# Nanobody variants against a helix-turn-helix transcriptional regulator

## The covered surface

The nanobody covered one face of a helix in a helix-turn-helix transcriptional regulator from Pseudomonadota, together with the loop that follows it and some neighbouring residues. This surface mixes basic side chains, exposed aliphatic groups and polar hydrogen-bonding partners. All structures and outcomes below were computed, and none rests on a binding measurement.

Target sequence: MMTKSKQYIAGQIGRCIAKRRLAANLTQDQVAESLGIGYEAVSRMERGVTIPTIIRLAELADIFGCGIQELIIESSTRADDQSEQIRSMLAQLSKDDRKIILDTVETLYLRLKSP

Starting nanobody (VHH, 126 residues): QVQLVESGGGLVQAGGSLRLSCAASGNIDDLSAVGWYRQTPGSQRELVATIVMDRDDDAGNTNYVDSVKGRFTISGDNAKNTVYLQMSSLKPEDTAVYYCNLMNALSTSSGEGNYWGQGTQVTVSS

Here is the predicted structure of the unmutated complex.
Amino acid sequence: MMTKSKQYIAGQIGRCIAKRRLAANLTQDQVAESLGIGYEAVSRMERGVTIPTIIRLAELADIFGCGIQELIIESSTRADDQSEQIRSMLAQLSKDDRKIILDTVETLYLRLKSP
Amino acid sequence: QVQLVESGGGLVQAGGSLRLSCAASGNIDDLSAVGWYRQTPGSQRELVATIVMDRDDDAGNTNYVDSVKGRFTISGDNAKNTVYLQMSSLKPEDTAVYYCNLMNALSTSSGEGNYWGQGTQVTVSS
Repeated sequence: MMTKSKQYIAGQIGRCIAKRRLAANLTQDQVAESLGIGYEAVSRMERGVTIPTIIRLAELADIFGCGIQELIIESSTRADDQSEQIRSMLAQLSKDDRKIILDTVETLYLRLKSP
Repeated sequence: QVQLVESGGGLVQAGGSLRLSCAASGNIDDLSAVGWYRQTPGSQRELVATIVMDRDDDAGNTNYVDSVKGRFTISGDNAKNTVYLQMSSLKPEDTAVYYCNLMNALSTSSGEGNYWGQGTQVTVSS
């Protein structure tokens, strides 16, 4: 697992907060009102400018009706399913054959990423 | 500024199906929530279904009110900035004006980034 910068971690938490707020169908103003703070404080957390305390994350999790881990670890249902499919296929291959697949995927990714 | 255009409403017999569309245009964030609400005269708007739209991920969290679970399906198409509500096994109590709502994630102002369509009538006859 790679070491992540403080800025990257703050951005990840902010995206998780925004996603869970949207999933709960709440505006930033509604979350701010529930927490007794200004909407700009909510906006700063979601943009990764500030890192919320653990207590603040627990409060947010309660407001959103989710677990606190869902505000720290970014996940995607479709991408997670696709990643599991790929992992299952790789597990059935030799080390040398896995390398071929990884190199091919990287080549395709780089090509598709750039117009 | 975001504009929402609902379509697909109409008159249908009980047990029938309709598909509502909500096409969005304007300054839509990479992350947003789109939902369908419905309202009968004299009542407040009721949430029906929502989906989180993410430009980088085709899978979105969906939520449904209990009365429509198993009958309605919400889905999104990022390429068209459009969200659909597939309504099946329609009942007379589903009769309402259906409104599309879009909430952008990265609003810089209180209350901004929350948009509504003008609504489309769905009428289910017995």

Residues are numbered sequentially along each chain, without an antibody numbering scheme. In the starting model, binder L31, A33, V52, M103 and A105 surrounded target L22. Binder D54 formed a salt bridge with target K19, framework Y37 hydrogen-bonded to target N25, and CDR3 extended towards target D29 and Y39. Every mutation was made in the binder, and each variant was built on and compared with the current lead, initially the starting design.

## CDR2 position 57

D57Q replaced a CDR2 aspartate that only grazed target K19, S76, T77 and R78. The substitution was predicted to be neutral with respect to affinity and was not kept. The glutamine rested against target S76, and binder N61 gained contact with target A23. Despite the two basic residues nearby, the aspartate had formed no salt bridge, which probably explains why its charge was dispensable.

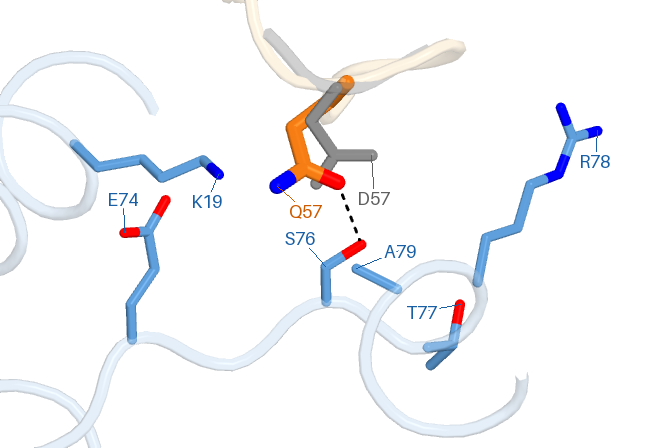
D57Q near target K19, S76, T77 and R78, with the old side chain in gray, the new one in orange and target residues in blue. In every panel, a dashed line is a polar contact in that particular model; the description keeps to bonds found in a majority of the models.

D57L put a hydrophobic side chain at the same loosely engaged position. This variant was classed as affinity-preserving in the predictions, leaving the lead unchanged. The leucine made only marginal contact with target K19 and E74. CDR3 rearranged its contacts with target Q28 and D29, while binder A105 lost contact with target L22. With acidic, amide and aliphatic side chains faring alike, position 57 appeared to contribute little in this background.

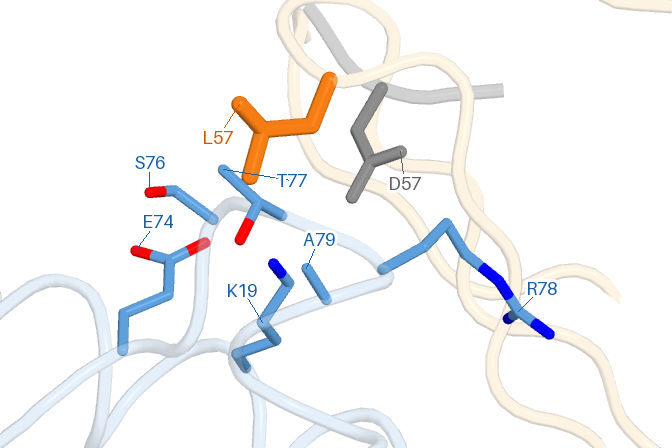
D57L near target K19, E74 and S76.

## The CDR3 and CDR2 flanks

S110A removed a CDR3 hydroxyl from a residue that hydrogen-bonded to target D29. The mutant looked about equal to the current lead in predicted affinity and was set aside. The alanine had no persistent target contact, and binder A105 again left target L22. The bond to D29 was probably worth little, as is common where water can replace a polar partner.

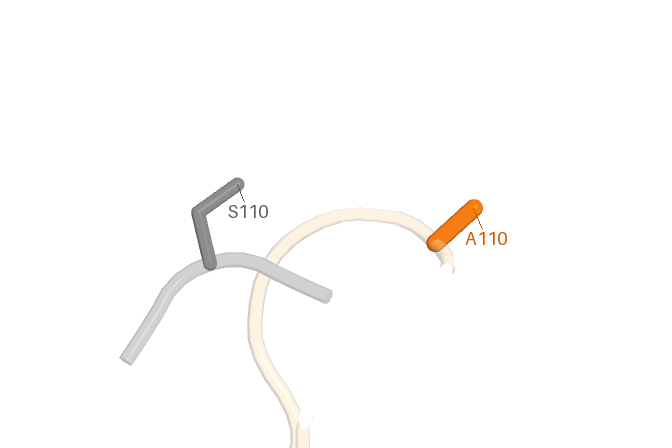
S110A, with the old binder laid onto the new pose and no target residue close enough to be drawn.

N104T changed a CDR3 residue that had no stable contact with the target. The substitution left predicted affinity essentially unchanged and was not adopted. The threonine brushed target L22, and the hydrogen bond to target D29 passed from binder S110 to the backbone of S109. Binder M103 and A105 lost contact with target T27 and L22, respectively. These shifts suggested that CDR3 had several arrangements of similar quality.

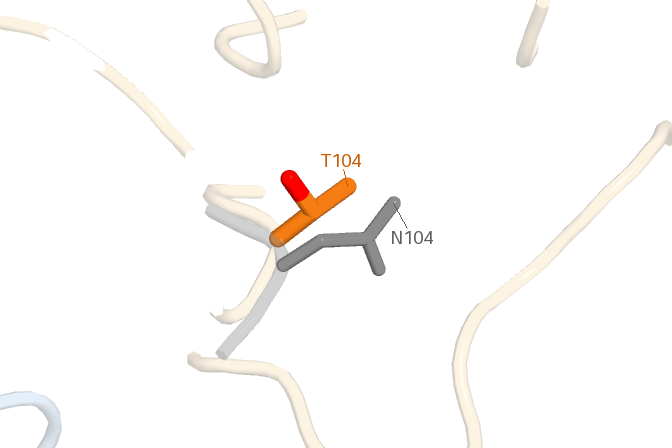
N104T, with no target residue close enough to be drawn.

A59T enlarged a CDR2 alanine that lay against target R78. The variant was predicted to preserve affinity, and the starting design remained the lead. The threonine only skimmed target T77, while the contacts of binder A105 with target L22 and binder S110 with target D29 lapsed again. The alanine's contact with R78 therefore seemed expendable.

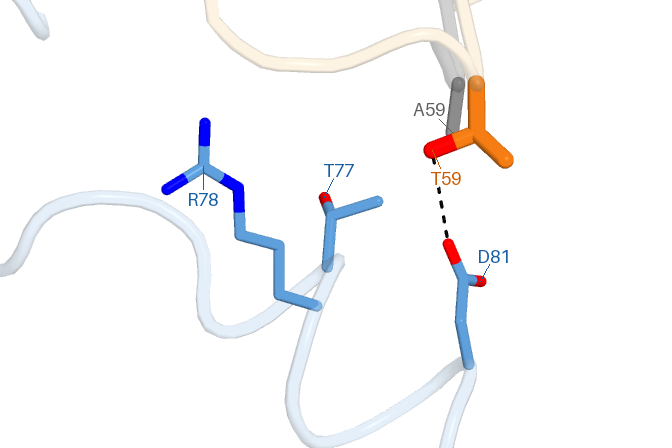
A59T near target T77, R78 and D81.

D58E+L106H altered a CDR2 aspartate in faint contact with target R78 and a CDR3 leucine with no consistent target partner. The double mutant looked like an improvement in predicted affinity and became the current lead. H106 lay against target R47, whereas E58 made no lasting contact in this model. Binder D56 gained a salt bridge with target R15, and the same A105 and S110 contacts were lost. The histidine contact and the new charge pair could both have helped, but neither mutation was tested alone, so the gain could not be assigned to one of them.

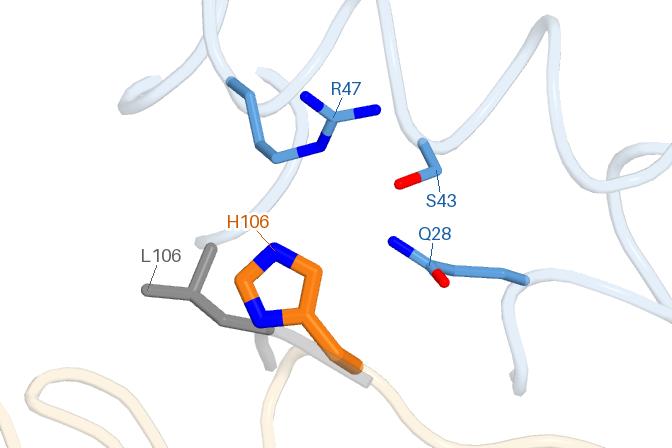
The L106H mutation of D58E+L106H, with target Q28, S43 and R47.

S109G removed the side chain of a CDR3 serine that, in the new lead, touched target D29 and hydrogen-bonded to it through the backbone. The substitution was computed to be neutral for affinity and was not retained. The glycine kept only slight contact with target T27 and D29. As with S110A, loosening an interaction with D29 seemed to carry little cost.

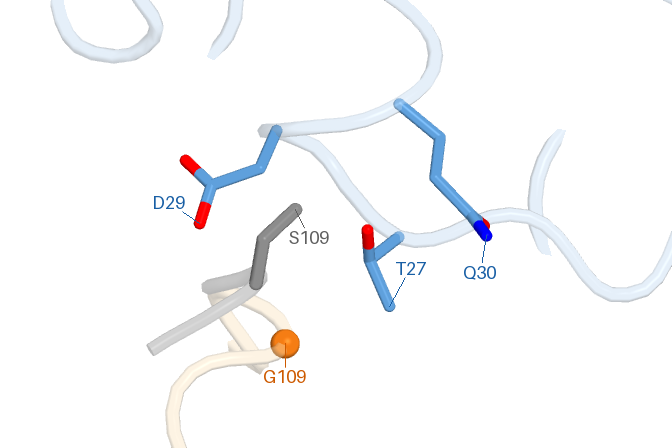
S109G near target T27, D29 and Q30.

## CDR1 and central CDR3

A33I introduced a bulkier, branched side chain where a CDR1 alanine sat against target L22. The variant was predicted to be affinity-lowering and was discarded. It could not be placed reliably on the target, so its contacts could not be read. A plausible inference was that the alanine already filled the space beside L22, leaving too little room for isoleucine despite its suitable hydrophobic character.

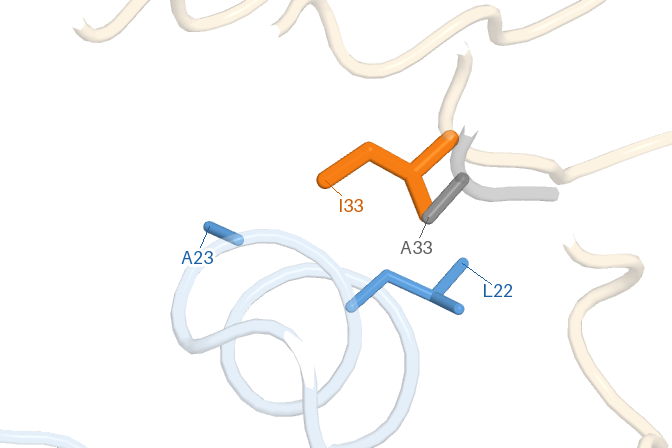
A33I beside target L22 and A23.

T108P replaced a CDR3 threonine that by then only brushed target T27 and D29. In the predictions this mutant looked like a step forward, and it became the current lead, carrying D58E+L106H with it. The proline itself made just a glancing contact with target Y39. The clearer changes were in CDR2, where binder D57 settled against target S76 and hydrogen-bonded to it and to the backbone of target T77. Proline restricts backbone motion and may have steadied CDR3, although its own contacts did not explain the gain.

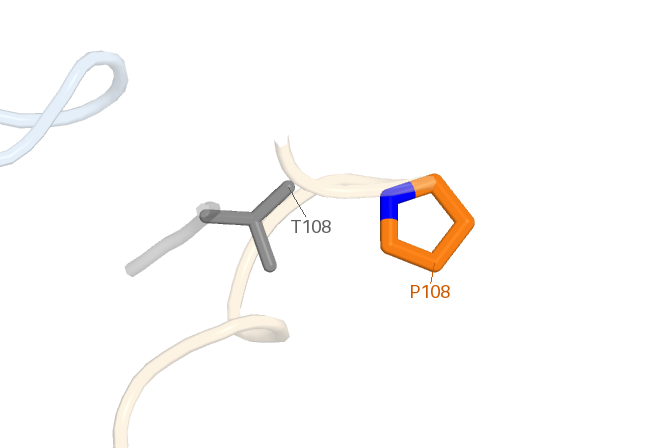
T108P, with the old binder laid onto the new pose and no target residue close enough to be drawn.

A105R placed a long, basic side chain on a CDR3 residue whose backbone hydrogen-bonded to target R21. The substitution was predicted to enhance affinity and was added to the lead. The arginine kept that backbone bond, lay along target R15 and A18, and hydrogen-bonded to the backbone of target E46. Binder D30 gained a salt bridge with target R15, and binder L31 gained contact with R15 while leaving target L22. The hydrogen bond to target N25 passed from binder Y37 to T50, and binder D57 lost its bond to target T77.

The arginine's reach probably mattered, since its aliphatic stem could cover the helix while its tip found a backbone acceptor. It also brought a positive charge close to target R15, a repulsion that the new salt bridge from binder D30 may have offset.

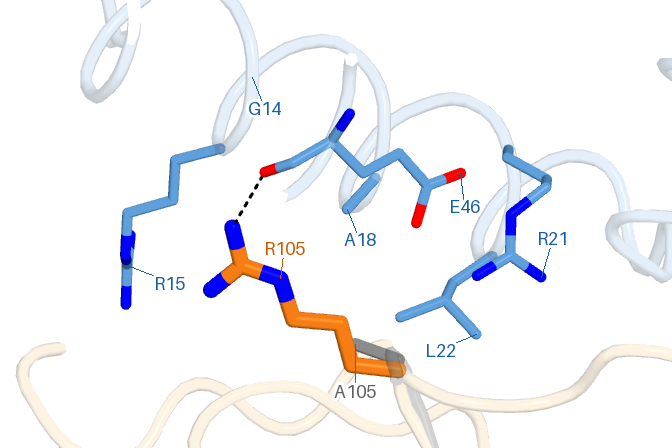
A105R among target R15, A18, R21 and E46.

A33F+H106R changed the CDR1 alanine against target L22 together with the CDR3 histidine, which now only grazed target Q28. The variant was classed as strongly affinity-lowering in the predictions, and neither mutation was kept. F33 contacted target L22, A23 and N25, while R106 remained marginal at Q28. Binder T50 lost its hold on target N25 and binder V52 lost target L22, although binder D57 and N61 gained contacts around target T77 and D81. The ring may have displaced its neighbours from the centre of the site. That reading agreed with A33I, but a contribution from H106R could not be excluded.

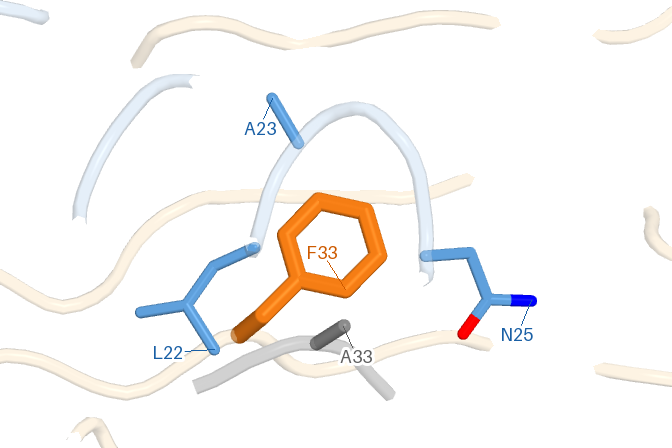
The A33F mutation of A33F+H106R, with target L22, A23 and N25.

L31K put a positive charge on a CDR1 position where leucine lay against target R15 and K19. The mutant looked like a large step backward in predicted affinity and was dropped. No dependable binding geometry emerged. Leucine could cover the aliphatic stems of these basic residues without an electrostatic penalty, whereas lysine was probably repelled by both.

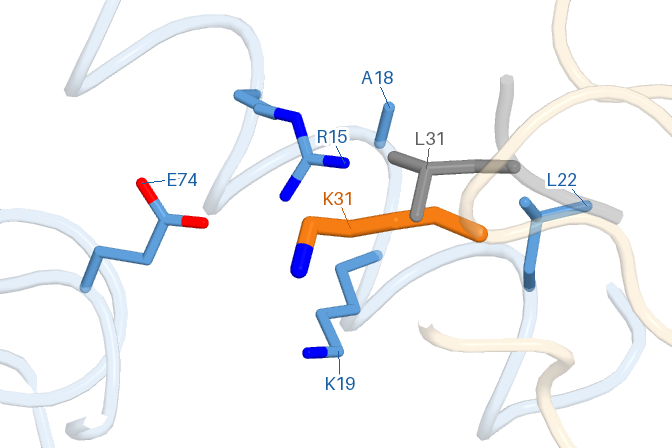
L31K laid onto the earlier design's pose, near target R15, A18, K19 and L22.

## Serines of CDR3 and CDR1

S107M replaced a CDR3 serine that hydrogen-bonded to target R21 and paired backbone to backbone with target Q28. The substitution was predicted to reduce affinity sharply and was not carried forward. The methionine lay against target T27 and Q28, but both hydrogen bonds were gone. Binder T50 lost target N25 and binder V52 lost target K19, while binder Y37 and M103 regained N25 and T27, respectively. The small polar serine probably anchored the loop in a way that nonpolar contact could not replace.

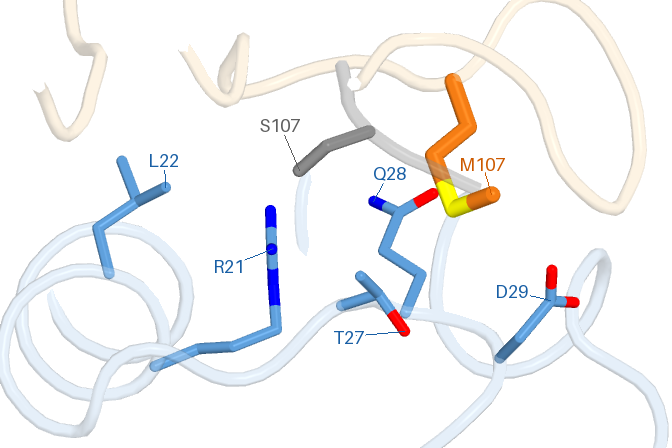
S107M near target R21, T27, Q28 and D29.

S110A was tested again in the current lead, where the serine had only slight contact with target T27. The variant was once more predicted to preserve affinity and was not adopted. The alanine touched T27 just as lightly, although the hydrogen bond from binder T50 to target N25 and the contact of binder V52 with target K19 disappeared. The hydroxyl thus seemed unnecessary in both backgrounds.

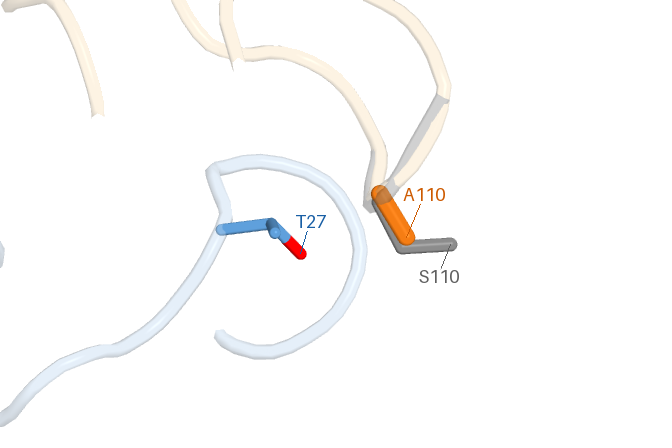
S110A beside target T27.

S109M lengthened a CDR3 serine that now only skimmed target T27 and D29. The mutant looked like a step backward in predicted affinity, and the lead was unchanged. The methionine made little contact beyond brushing D29. Binder M103 gained contact with target T27, and binder T50 no longer rested against target N25. These changes did not clearly explain the loss. Given the earlier tolerance of glycine, this polar edge may have suited small residues better than a long hydrophobic one.

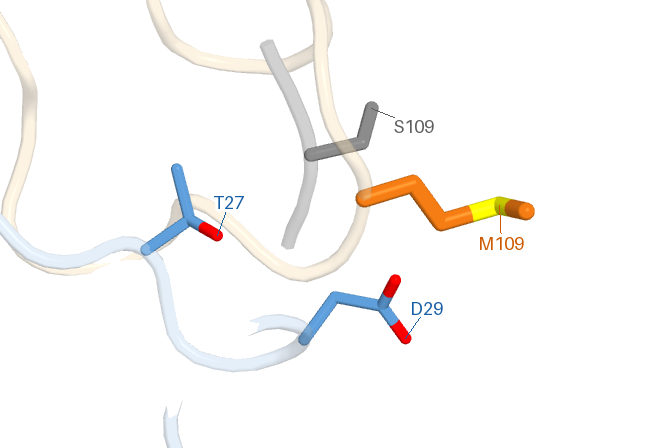
S109M near target T27 and D29.

S32K introduced a long, charged side chain at a CDR1 serine in marginal contact with target L22. The substitution was predicted to reduce affinity greatly and was discarded. The modelled complex was too uncertain to interpret. As with L31K, added positive charge facing the basic helix was a likely cause, though crowding near L22 was also possible.

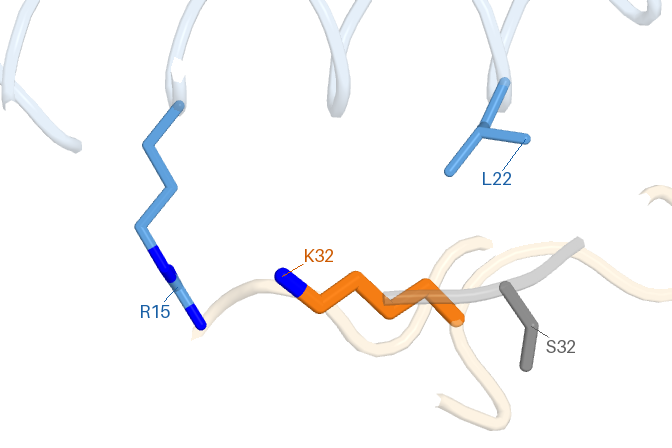
S32K laid onto the earlier design's pose, near target R15 and L22.

## The resulting interface

The best design overall was D58E+A105R+L106H+T108P. It was predicted to bind far better than the starting nanobody, and its interface was modelled with confidence.

Final sequence: QVQLVESGGGLVQAGGSLRLSCAASGNIDDLSAVGWYRQTPGSQRELVATIVMDRDDEAGNTNYVDSVKGRFTISGDNAKNTVYLQMSSLKPEDTAVYYCNLMNRHSPSSGEGNYWGQGTQVTVSS

In this model, binder E58 formed a salt bridge with target R78, and binder P108 lay against target Y39 with a backbone hydrogen bond to target D29. Neither residue had shown these interactions clearly when first introduced.

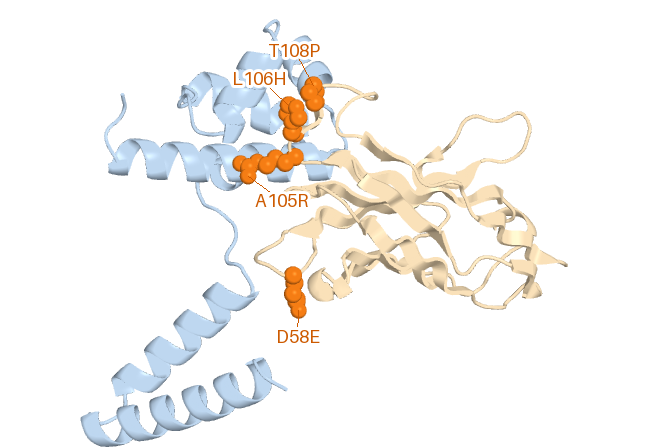
The final complex, with the target in pale blue, the binder in pale orange and side chains that differ from the start as orange spheres.

## What the target favors

The predictions favored a close hydrophobic fit around target L22 and A23, supplied by binder A33, V52 and M103, with position 33 kept small and T50 hydrogen-bonding to adjacent target N25. The basic target residues R15 and K19 were matched by acidic binder D30 and D54, with uncharged L31 against their stems, and target R78 by binder E58. In CDR3, the models favored an arginine at 105 long enough to reach the backbone of target E46, a small hydrogen-bonding serine at 107 for target R21 and Q28, and proline at 108. H106 was favored only as part of a pair with E58.

Binder positions 57, 59, 104 and 110 tolerated the substitutions tried, without predicted benefit. The changes to avoid, according to the predictions, were added bulk at 33, lysine at 31 or 32, and a long hydrophobic side chain at 107 or 109.